# Editing a nanobody against a Phascolarctobacterium acetyltransferase

The target is an exopolysaccharide biosynthesis protein acetyltransferase from Phascolarctobacterium.

Target sequence: MIKLISKHLMRLKNTLYRRIKVFSFKCQYGNQFKAQKFHFREGFHIFIEESGVVQIGKNVFFNNNCSITSRKLVEIGDNCIFGENVKIYDHNHKFKDKNKLIAEQGFISEPVTIGNNCWISTNVTILKGVRIGANTVIGAGVIVYKDIPENSIIINKQDIINLGKDSI

Starting nanobody, numbered sequentially along the chain: QVQLQESGGGLVQAGGSLRLSCAASGRTSSIEFMAWFRQTPGKEREFVAAIHLDVDNTLYADSVKGRLTISRGNAKNTVSLQMNVLKPDDTAVYYCAAGKRFNFGSYDYWGQGTQVTVSS

Predicted complex (target, then binder):
């Protein structure tokens, strides 16, 4: 009985948390935030600046500590799942003017789009201007800076240098 | 239902300019973006430019940046494409599209197209 009651209270808490946070995004951003029904765990943030737009499709799930920061466009299709600590940016600071502080140099912004039915694994960072095609899997810890065709699998590649047991 | 009507196509010499227009009518509450695509015979439709109807936000294909400008028209749900420094490679049928999303596969409504021909 105690375990069943605790399970129901946790589900209620999570539902209220999501509803309050989505309402807050709608109040703060108006037409710049468009979302169908989606779910997220704790630490989810959306930051929209200037004329940025964030659009989220239906049946999308964000695990803990995901964030979207937009100054141009971030569009996420239907049925996507995101691991923990996924960061999506559609802009970079400019930094090449040595006579100004970086904070004073402004931004370069380019749209990010993610197609339907993508799995973006834990600790993935998606950078400005990236188009990810539908049905794509992005492996954990990948930094995405190029367009990815639909039906792709992106993984990290490692150089393993085996020094042997007798090397040291 | 949303209906789209393009206008403004024609023949122009290389280096010249054209202004295309598209008006959306009907159930326009179902659209967020209007866009221009183009198609040459035997090729897939190519994204050109898009504009958000409510927010001052425009998007361009790399191939047209700096030469083509999408803007809202004076009438509600009207967009135009100002085409400058036209090249023969810009010859195509230009289609107006509308939908809820920027993504190419999300445009639900399409116009009939207007021919743009750029002579060398």
């Amino acid at each position: 009985m105690i375990k069943l009651i605790s399970k129901h209270l946790m589900r209620l808490k999570n539902t209220l948390y999501r509803r309050i946070k989505v309402f807050s995004f709608k109040c703060q951003y108006g037409n710049q935030f468009k979302a169908q029904k989606f779910h997220f765990r704790e630490g989810f943030h959306i930051f929209i600046e200037e004329s940025g737009v964030v659009q989220i499709g239906k049946n999308v799930f964000f695990n803990n500590n995901c964030s979207i920061t937009s100054r141009k466009l971030v569009e996420i299709g239907d049925n996507c799942i995101f691991g923990e600590n996924v960061k999506i940016y559609d802009h970079n600071h400019k930094f090449k003017d040595k006579n100004k502080l970086i904070a004073e140099q402004g931004f370069i912004s380019e749209p990010v789009t993610i197609g339907n039915n993508c799995w973006i694994s834990t600790n993935v960072t998606i950078l400005k201007g990236v188009r990810i095609g539908a049905n794509t899997v992005i492996g954990a810890g990948v930094i995405v800076y190029k367009d990815i065709p639909e039906n792709s699998i992106i993984i990290n590649k490692q150089d393993i240098i085996n020094l042997g047991k007798d090397s040291i | 239902q949303v209906q789209l009507q393009e206008s403004g196509g024609g023949l122009v010499q290389a280096g010249g300019s054209l202004r295309l227009s598209c008006a959306a009518s009907g159930r326009t509450s179902s659209i967020e973006f209007m866009a221009w695509f183009r198609q040459t015979p035997g090729k897939e439709r190519e994204f050109v430019a898009a504009i958000h109807l409510d927010v001052d936000n425009t998007l361009y294909a790399d191939s047209v940046k700096g030469r083509l400008t999408i803007s809202r028209g004076n009438a509600k749900n009207t967009v135009s494409l100002q085409m400058n420094v036209l090249k023969p490679d810009d010859t195509a049928v230009y289609y107006c599209a509308a939908g809820k999303r920027f993504n190419f596969g999300s445009y639900d409504y399409w116009g009939q197209g207007t021919q743009v021909t750029v002579s060398s």

All structures and effects described here are computed by a prediction model rather than measured, and real binding may differ.

## 1. F102R

Is the F102R variant better, worse or the same as the parent sequence for binding? Far worse, by prediction. Phe102, in the binder's CDR3, rests against the target's Leu73 while its backbone hydrogen-bonds to Glu75, both on a strand. With arginine, the model finds no convincing way to dock the binder. A charged, flexible side chain is probably a poor substitute for a ring beside a greasy leucine.

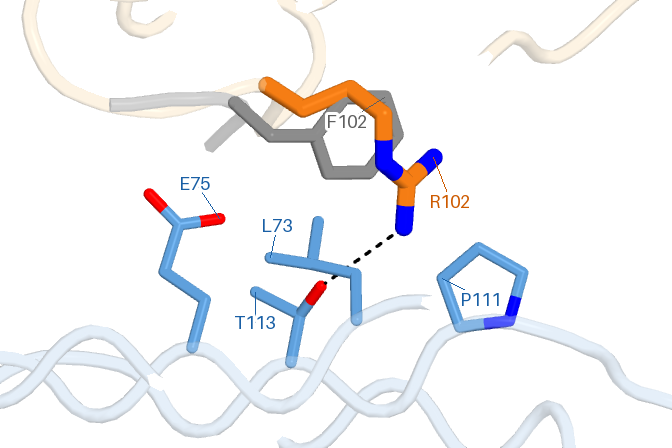
F102R, with the old side chain in gray, the new one in orange and the target's Leu73, Glu75, Pro111 and Thr113 in blue. In every panel, a dashed line is a polar contact in that particular model; the text counts only contacts that most of the models share.

## 2. R101S

Is R101S likely to harm binding? Yes, the predicted harm is large. The binder's Arg101, also in CDR3, lies along the target's Glu75 and forms a salt bridge with Asp78 in a loop. Serine has neither the reach nor the charge for this acidic patch, which may be why the variant has no reliable placement.

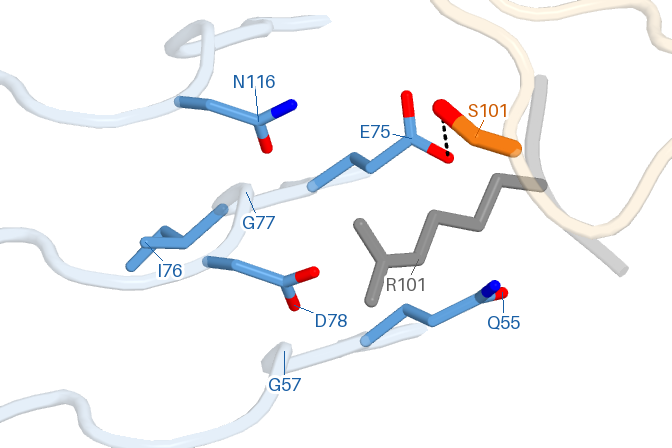
R101S near the target's Gln55, Glu75, Asp78 and Asn116.

## 3. R101Y

Would you expect R101Y to help the binder engage the target? No, it should hinder engagement severely. Tyrosine brings bulk, but it cannot replace the salt bridge to the target's Asp78, and again the docking is uncertain. Size alone seems not to be enough here.

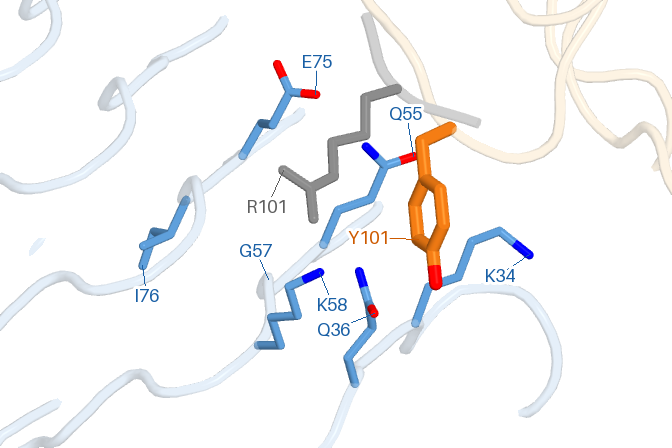
R101Y near the target's Lys34, Gln55 and Glu75.

## 4. N103R

Does N103R leave binding intact? Yes, predicted binding is essentially untouched. The binder's Asn103, in CDR3, hydrogen-bonds through its backbone to the target's Glu75. Arginine makes no lasting contact, but the neighboring Phe104 now meets the target's Arg131. The loss and gain may cancel, and the edit is not kept.

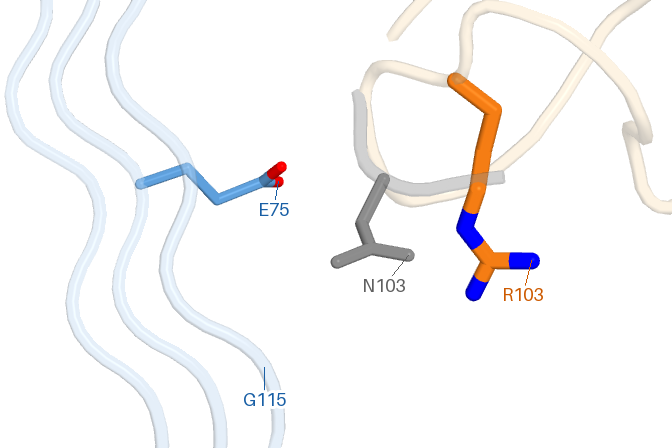
N103R beside the target's Glu75 and Gly115.

## 5. N103Y

What happens to binding if we go with N103Y? It is predicted to improve. Tyrosine preserves the backbone hydrogen bond to the target's Glu75 and also leans against Thr113 and Arg131. The binder's Phe104 settles onto the target's Thr113, Ile114 and Gly115. The extra surface covered by these rings plausibly explains the gain, and this variant becomes the parent sequence.

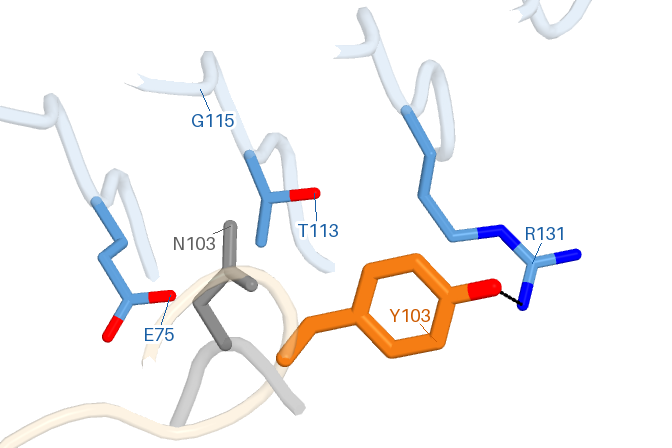
N103Y with the target's Glu75, Thr113, Gly115 and Arg131.

## 6. S29D + D54P + N57H + R101K

Is S29D + D54P + N57H + R101K tolerated without loss of affinity? No, predicted affinity falls sharply, and no dependable complex emerges. The binder's Ser29, in CDR1, has no regular partner in the parent sequence. In CDR2, Asp54 touches the target's Asn31 and pairs with Lys34, while Asn57 contacts Val53 and hydrogen-bonds to the backbone of Ser51 and Lys72.

Proline could distort CDR2, histidine could miss those hydrogen bonds, and lysine keeps Arg101's charge without its shape. No single edit can be blamed.

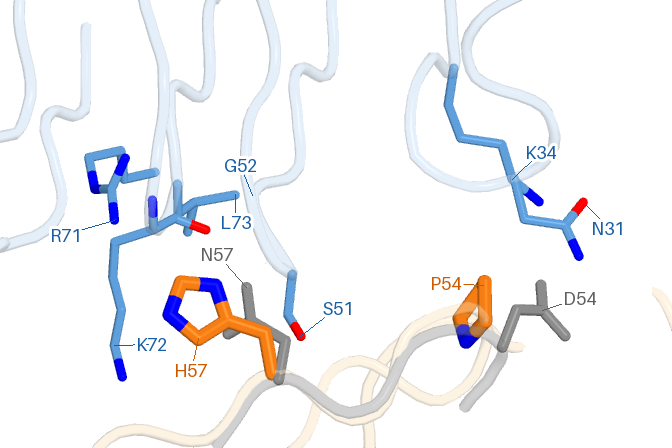
N57H and D54P, laid onto the parent sequence's pose, near the target's Asn31, Lys34, Ser51 and Lys72.

## 7. L59F

Is the L59F variant better, worse or the same? Better, the model predicts. Leu59, in the binder's CDR2, sits against the target's loop residues Lys72 and Pro111. Phenylalanine keeps both and reaches Leu73 too, suggesting that a broad ring fills this largely nonpolar spot more fully.

Elsewhere, the binder's His52 gains a hydrogen bond to the target's Gln55, and Asp54 lies closer against Lys34. The binder's Asn57 leaves Val53, and Phe104 leaves Thr113 and Ile114. L59F is carried forward.

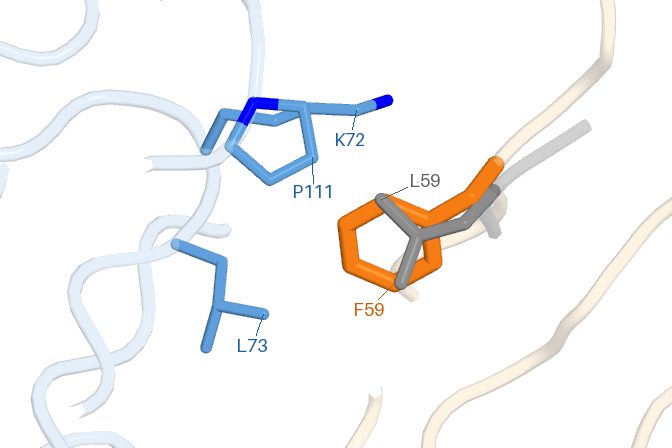
L59F among the target's Lys72, Leu73 and Pro111.

## 8. E32D + Y103N + G105R + D108A

Is E32D + Y103N + G105R + D108A likely to be harmful? No, it is predicted to be beneficial. In the binder's CDR1, the shorter Asp32 keeps glutamate's contact and salt bridge with the target's Lys34, though Asp54 fits less closely against that lysine. Restoring Asn103 trades tyrosine's remaining contact, with the target's Arg131, for the backbone hydrogen bond to Glu75. CDR3 positions 105 and 108 have no consistent partner before or after.

These contacts do not clearly explain the gain, and no edit can claim it alone. All four enter the parent sequence.

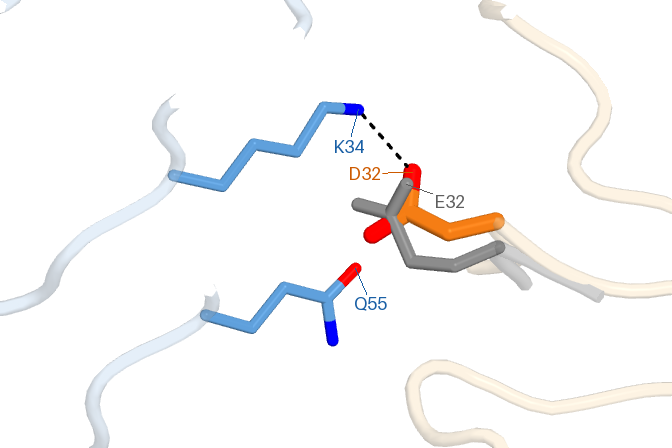
E32D beside the target's Lys34 and Gln55.

## 9. F59I

Would you expect F59I to help engagement? No, it should hinder it. Isoleucine still touches the target's Leu73 and Pro111 but loses Lys72. The binder's Phe33 also comes away from Gln55 and Leu73, Asp32 sits less snugly against Lys34, and the binder's Lys100 approaches that same positive residue. The smaller, branched side chain seems to let the wider interface shift.

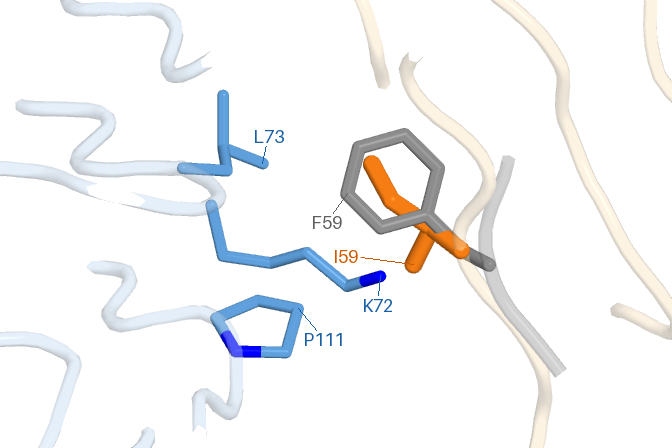
F59I with the target's Lys72, Leu73 and Pro111.

## 10. F59L

Does F59L leave binding intact? No, it badly impairs predicted binding. Going back to leucine keeps the target's Lys72 and Pro111 but gives up Leu73. The binder's Phe33 again loses Gln55 and Leu73, His52 loses its hydrogen bond, and Lys100 nears the target's Lys34. A new salt bridge from the binder's Arg101 to Glu75 and a contact from Phe104 to Arg131 apparently cannot compensate.

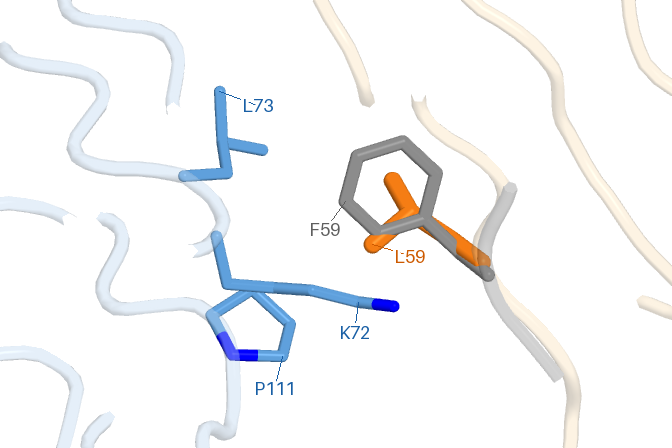
F59L against the target's Lys72, Leu73 and Pro111.

## 11. N57L

What happens if we go with N57L? Predicted binding gets weaker. The binder's Asn57 hydrogen-bonds to the target's backbone at Ser51 and Lys72. Leucine can rest against Val53 and Lys72, but its side chain cannot make those bonds. The binder's Thr58 also loses its backbone hydrogen bond to Lys72, and His52 its bond to Gln55. The asparagine's amide probably helps hold CDR2 in position.

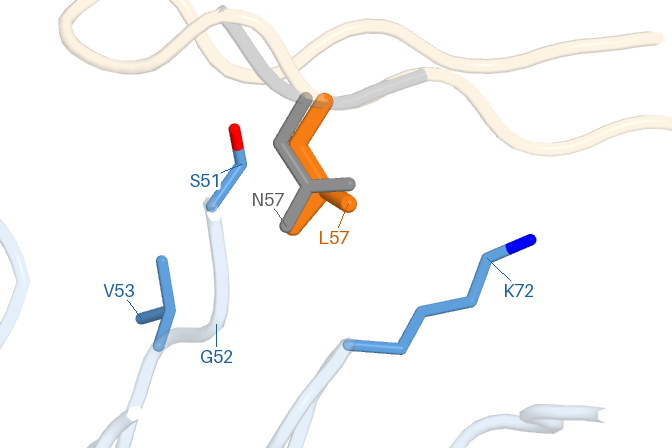
N57L near the target's Ser51, Val53 and Lys72.

## 12. D54L

Is D54L tolerated without loss of affinity? Yes, and predicted affinity even improves. Leucine keeps the contact with the target's Asn31 while giving up the salt bridge to Lys34. The binder's Phe102 gains a contact with Thr113, although Lys100 moves near the like-charged Lys34.

The reason is not obvious from the contacts. Perhaps the binder's Asp32 already satisfies Lys34, and leucine is easier to shield from water than aspartate. D54L joins the parent sequence.

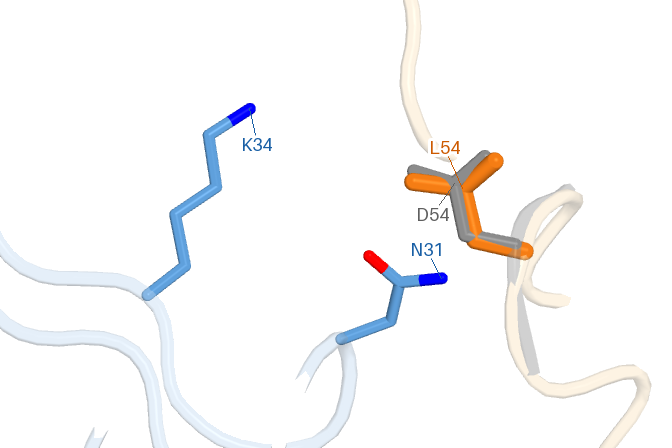
D54L beside the target's Asn31 and Lys34.

## 13. N57D + R101H + F102I + F104D

Is the N57D + R101H + F102I + F104D variant better, worse or the same? Far worse in the prediction, with no trustworthy docking. Aspartate lacks the hydrogen-bond donor of the binder's Asn57. Histidine is shorter than Arg101 and mostly uncharged, a poor match for its links to the target's Glu75, Asp78 and now Asn116. Isoleucine removes the Phe102 ring from Leu73, Pro111 and Thr113, while Phe104 only grazes Arg131 to begin with. Several losses may contribute, and they cannot be separated.

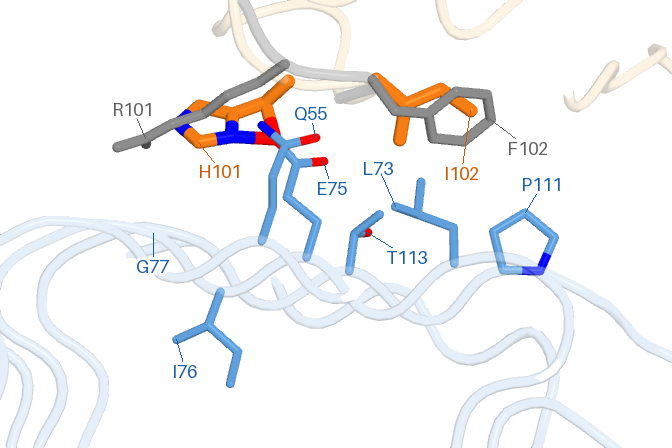
R101H and F102I near the target's Leu73, Glu75, Pro111 and Thr113.

## 14. F59L

Is F59L likely to be harmful now that the parent sequence carries Leu54? Yes, the predicted loss is large. This time leucine touches the target's Lys72, Leu73 and Pro111, just as phenylalanine does. Yet the binder's Phe33 loses Gln55 and Leu73, and Arg101 loses its hydrogen bond to Asn116, while Phe104 gains contact with Arg131.

Phe33 comes away in each of these swaps from phenylalanine to leucine or isoleucine. The ring at 59 may therefore matter partly for how it seats the rest of the binder.

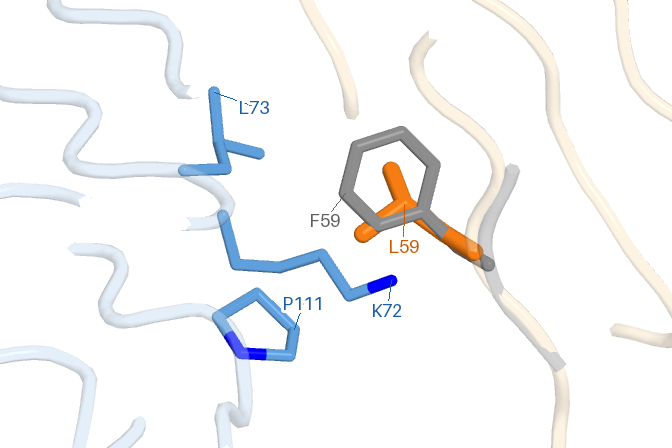
F59L in the Leu54 background, with the target's Lys72, Leu73 and Pro111.

## 15. V55T + F59G + K100S + F104Y

Would you expect V55T + F59G + K100S + F104Y to help? No, it should greatly hinder engagement, and the model cannot place the variant with any certainty. Threonine adds a hydroxyl where the binder's Val55 nestles among the target's Asn31, Gln32, Ser51 and Val53. Glycine removes the Phe59 side chain altogether. Serine drops the charge of Lys100, whose backbone bonds to the target's Gln55, and tyrosine alters the peripheral Phe104. Earlier results make F59G a suspect, but this variant does not isolate it.

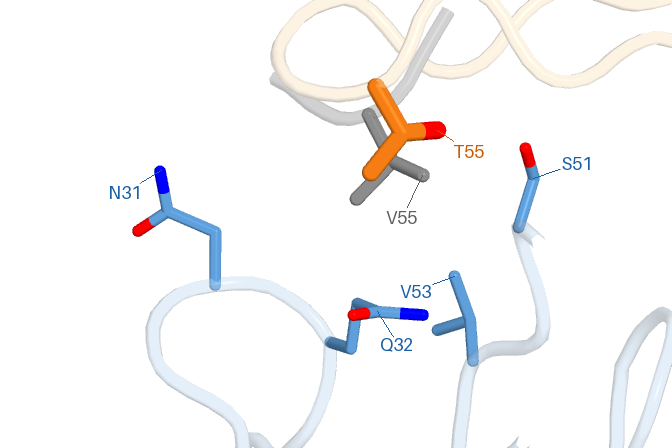
V55T, laid onto the parent sequence's pose, with the target's Asn31, Gln32, Ser51 and Val53.

## 16. R101N

Does R101N leave binding intact? No, it is predicted to impair binding severely. Asparagine only brushes the target's Gln55, giving up arginine's contacts with Glu75, Asp78 and Asn116. The binder's Phe33 also loses Leu73, and Lys100 loses its backbone bond to Gln55. Together with serine and tyrosine, this suggests that a polar group without arginine's reach and charge is not enough.

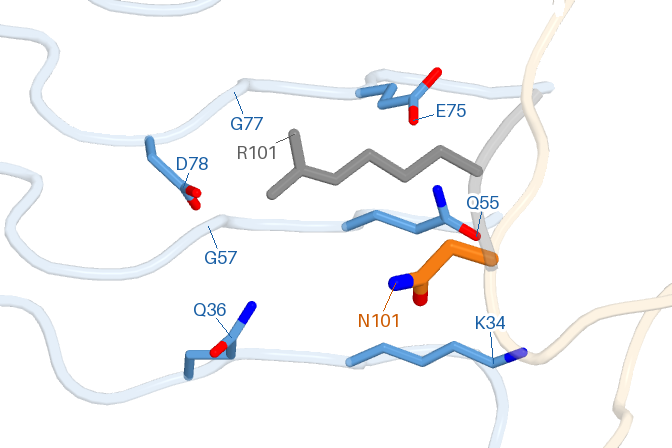
R101N near the target's Gln55, Glu75 and Asp78.

## 17. F33V

What happens to binding with F33V? It is predicted to get much weaker. Phe33, in the binder's CDR1, lies against the target's strand residues Gln55 and Leu73. Valine is hydrophobic too, but probably too short to span them, and no credible binding arrangement appears.

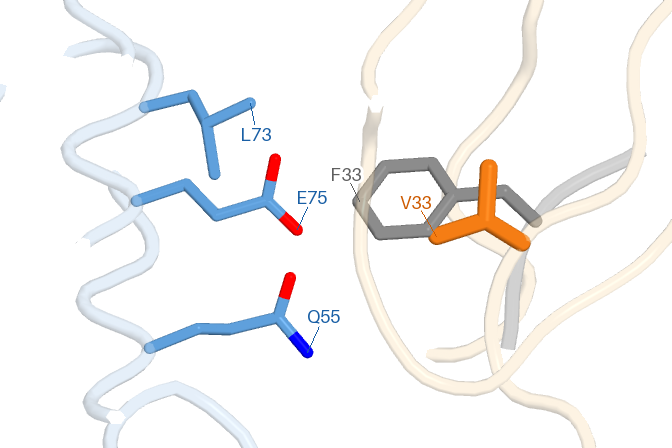
F33V near the target's Gln55, Leu73 and Glu75.

## 18. F33P

Is F33P tolerated without loss of affinity? No, predicted affinity drops steeply, and the binder's position is again unresolved. Proline removes the ring that covers the target's Gln55 and Leu73, and it also constrains the backbone. Since valine fares badly as well, the missing ring is the simpler explanation.

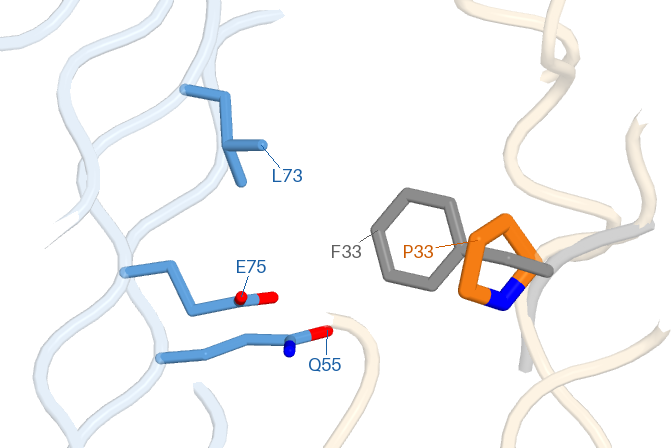
F33P, laid onto the parent sequence's pose, near the target's Gln55, Leu73 and Glu75.

## What this target wants

The best design overall is variant 12, which differs from the start by E32D + D54L + L59F + G105R + D108A. It is predicted to bind far better than the starting nanobody, with a confidently modelled interface.

Final sequence: QVQLQESGGGLVQAGGSLRLSCAASGRTSSIDFMAWFRQTPGKEREFVAAIHLLVDNTFYADSVKGRLTISRGNAKNTVSLQMNVLKPDDTAVYYCAAGKRFNFRSYAYWGQGTQVTVSS

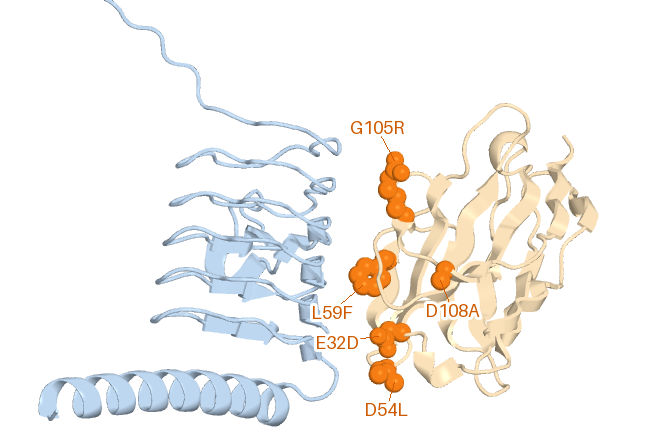
The final complex, with the target in pale blue, the binder in pale orange and the side chains that differ from the start as orange spheres.

The predictions favor aromatic rings around the target's Leu73. The binder's Phe33, Phe59 and Phe102 all meet it, extending to Gln55, Lys72, Pro111 and Thr113. They also favor arginine at binder position 101, reaching Glu75, Asp78 and Asn116, and asparagine at 57, hydrogen-bonding to the backbone of Ser51 and Lys72.

The best design keeps an acidic residue at binder position 32 for the target's Lys34, while position 54 does better with leucine than with another acid. The binder's His52 and Val55 cover the target's Val53, and the framework's Lys65 pairs with Glu110, though none of these is tested alone. Position 103 is more forgiving, accepting asparagine, arginine or tyrosine.

The predictions argue against shrinking the rings at 33 and 59, putting arginine at 102, swapping Arg101 for a neutral side chain, or trading Asn57's hydrogen bonds for hydrophobic contact.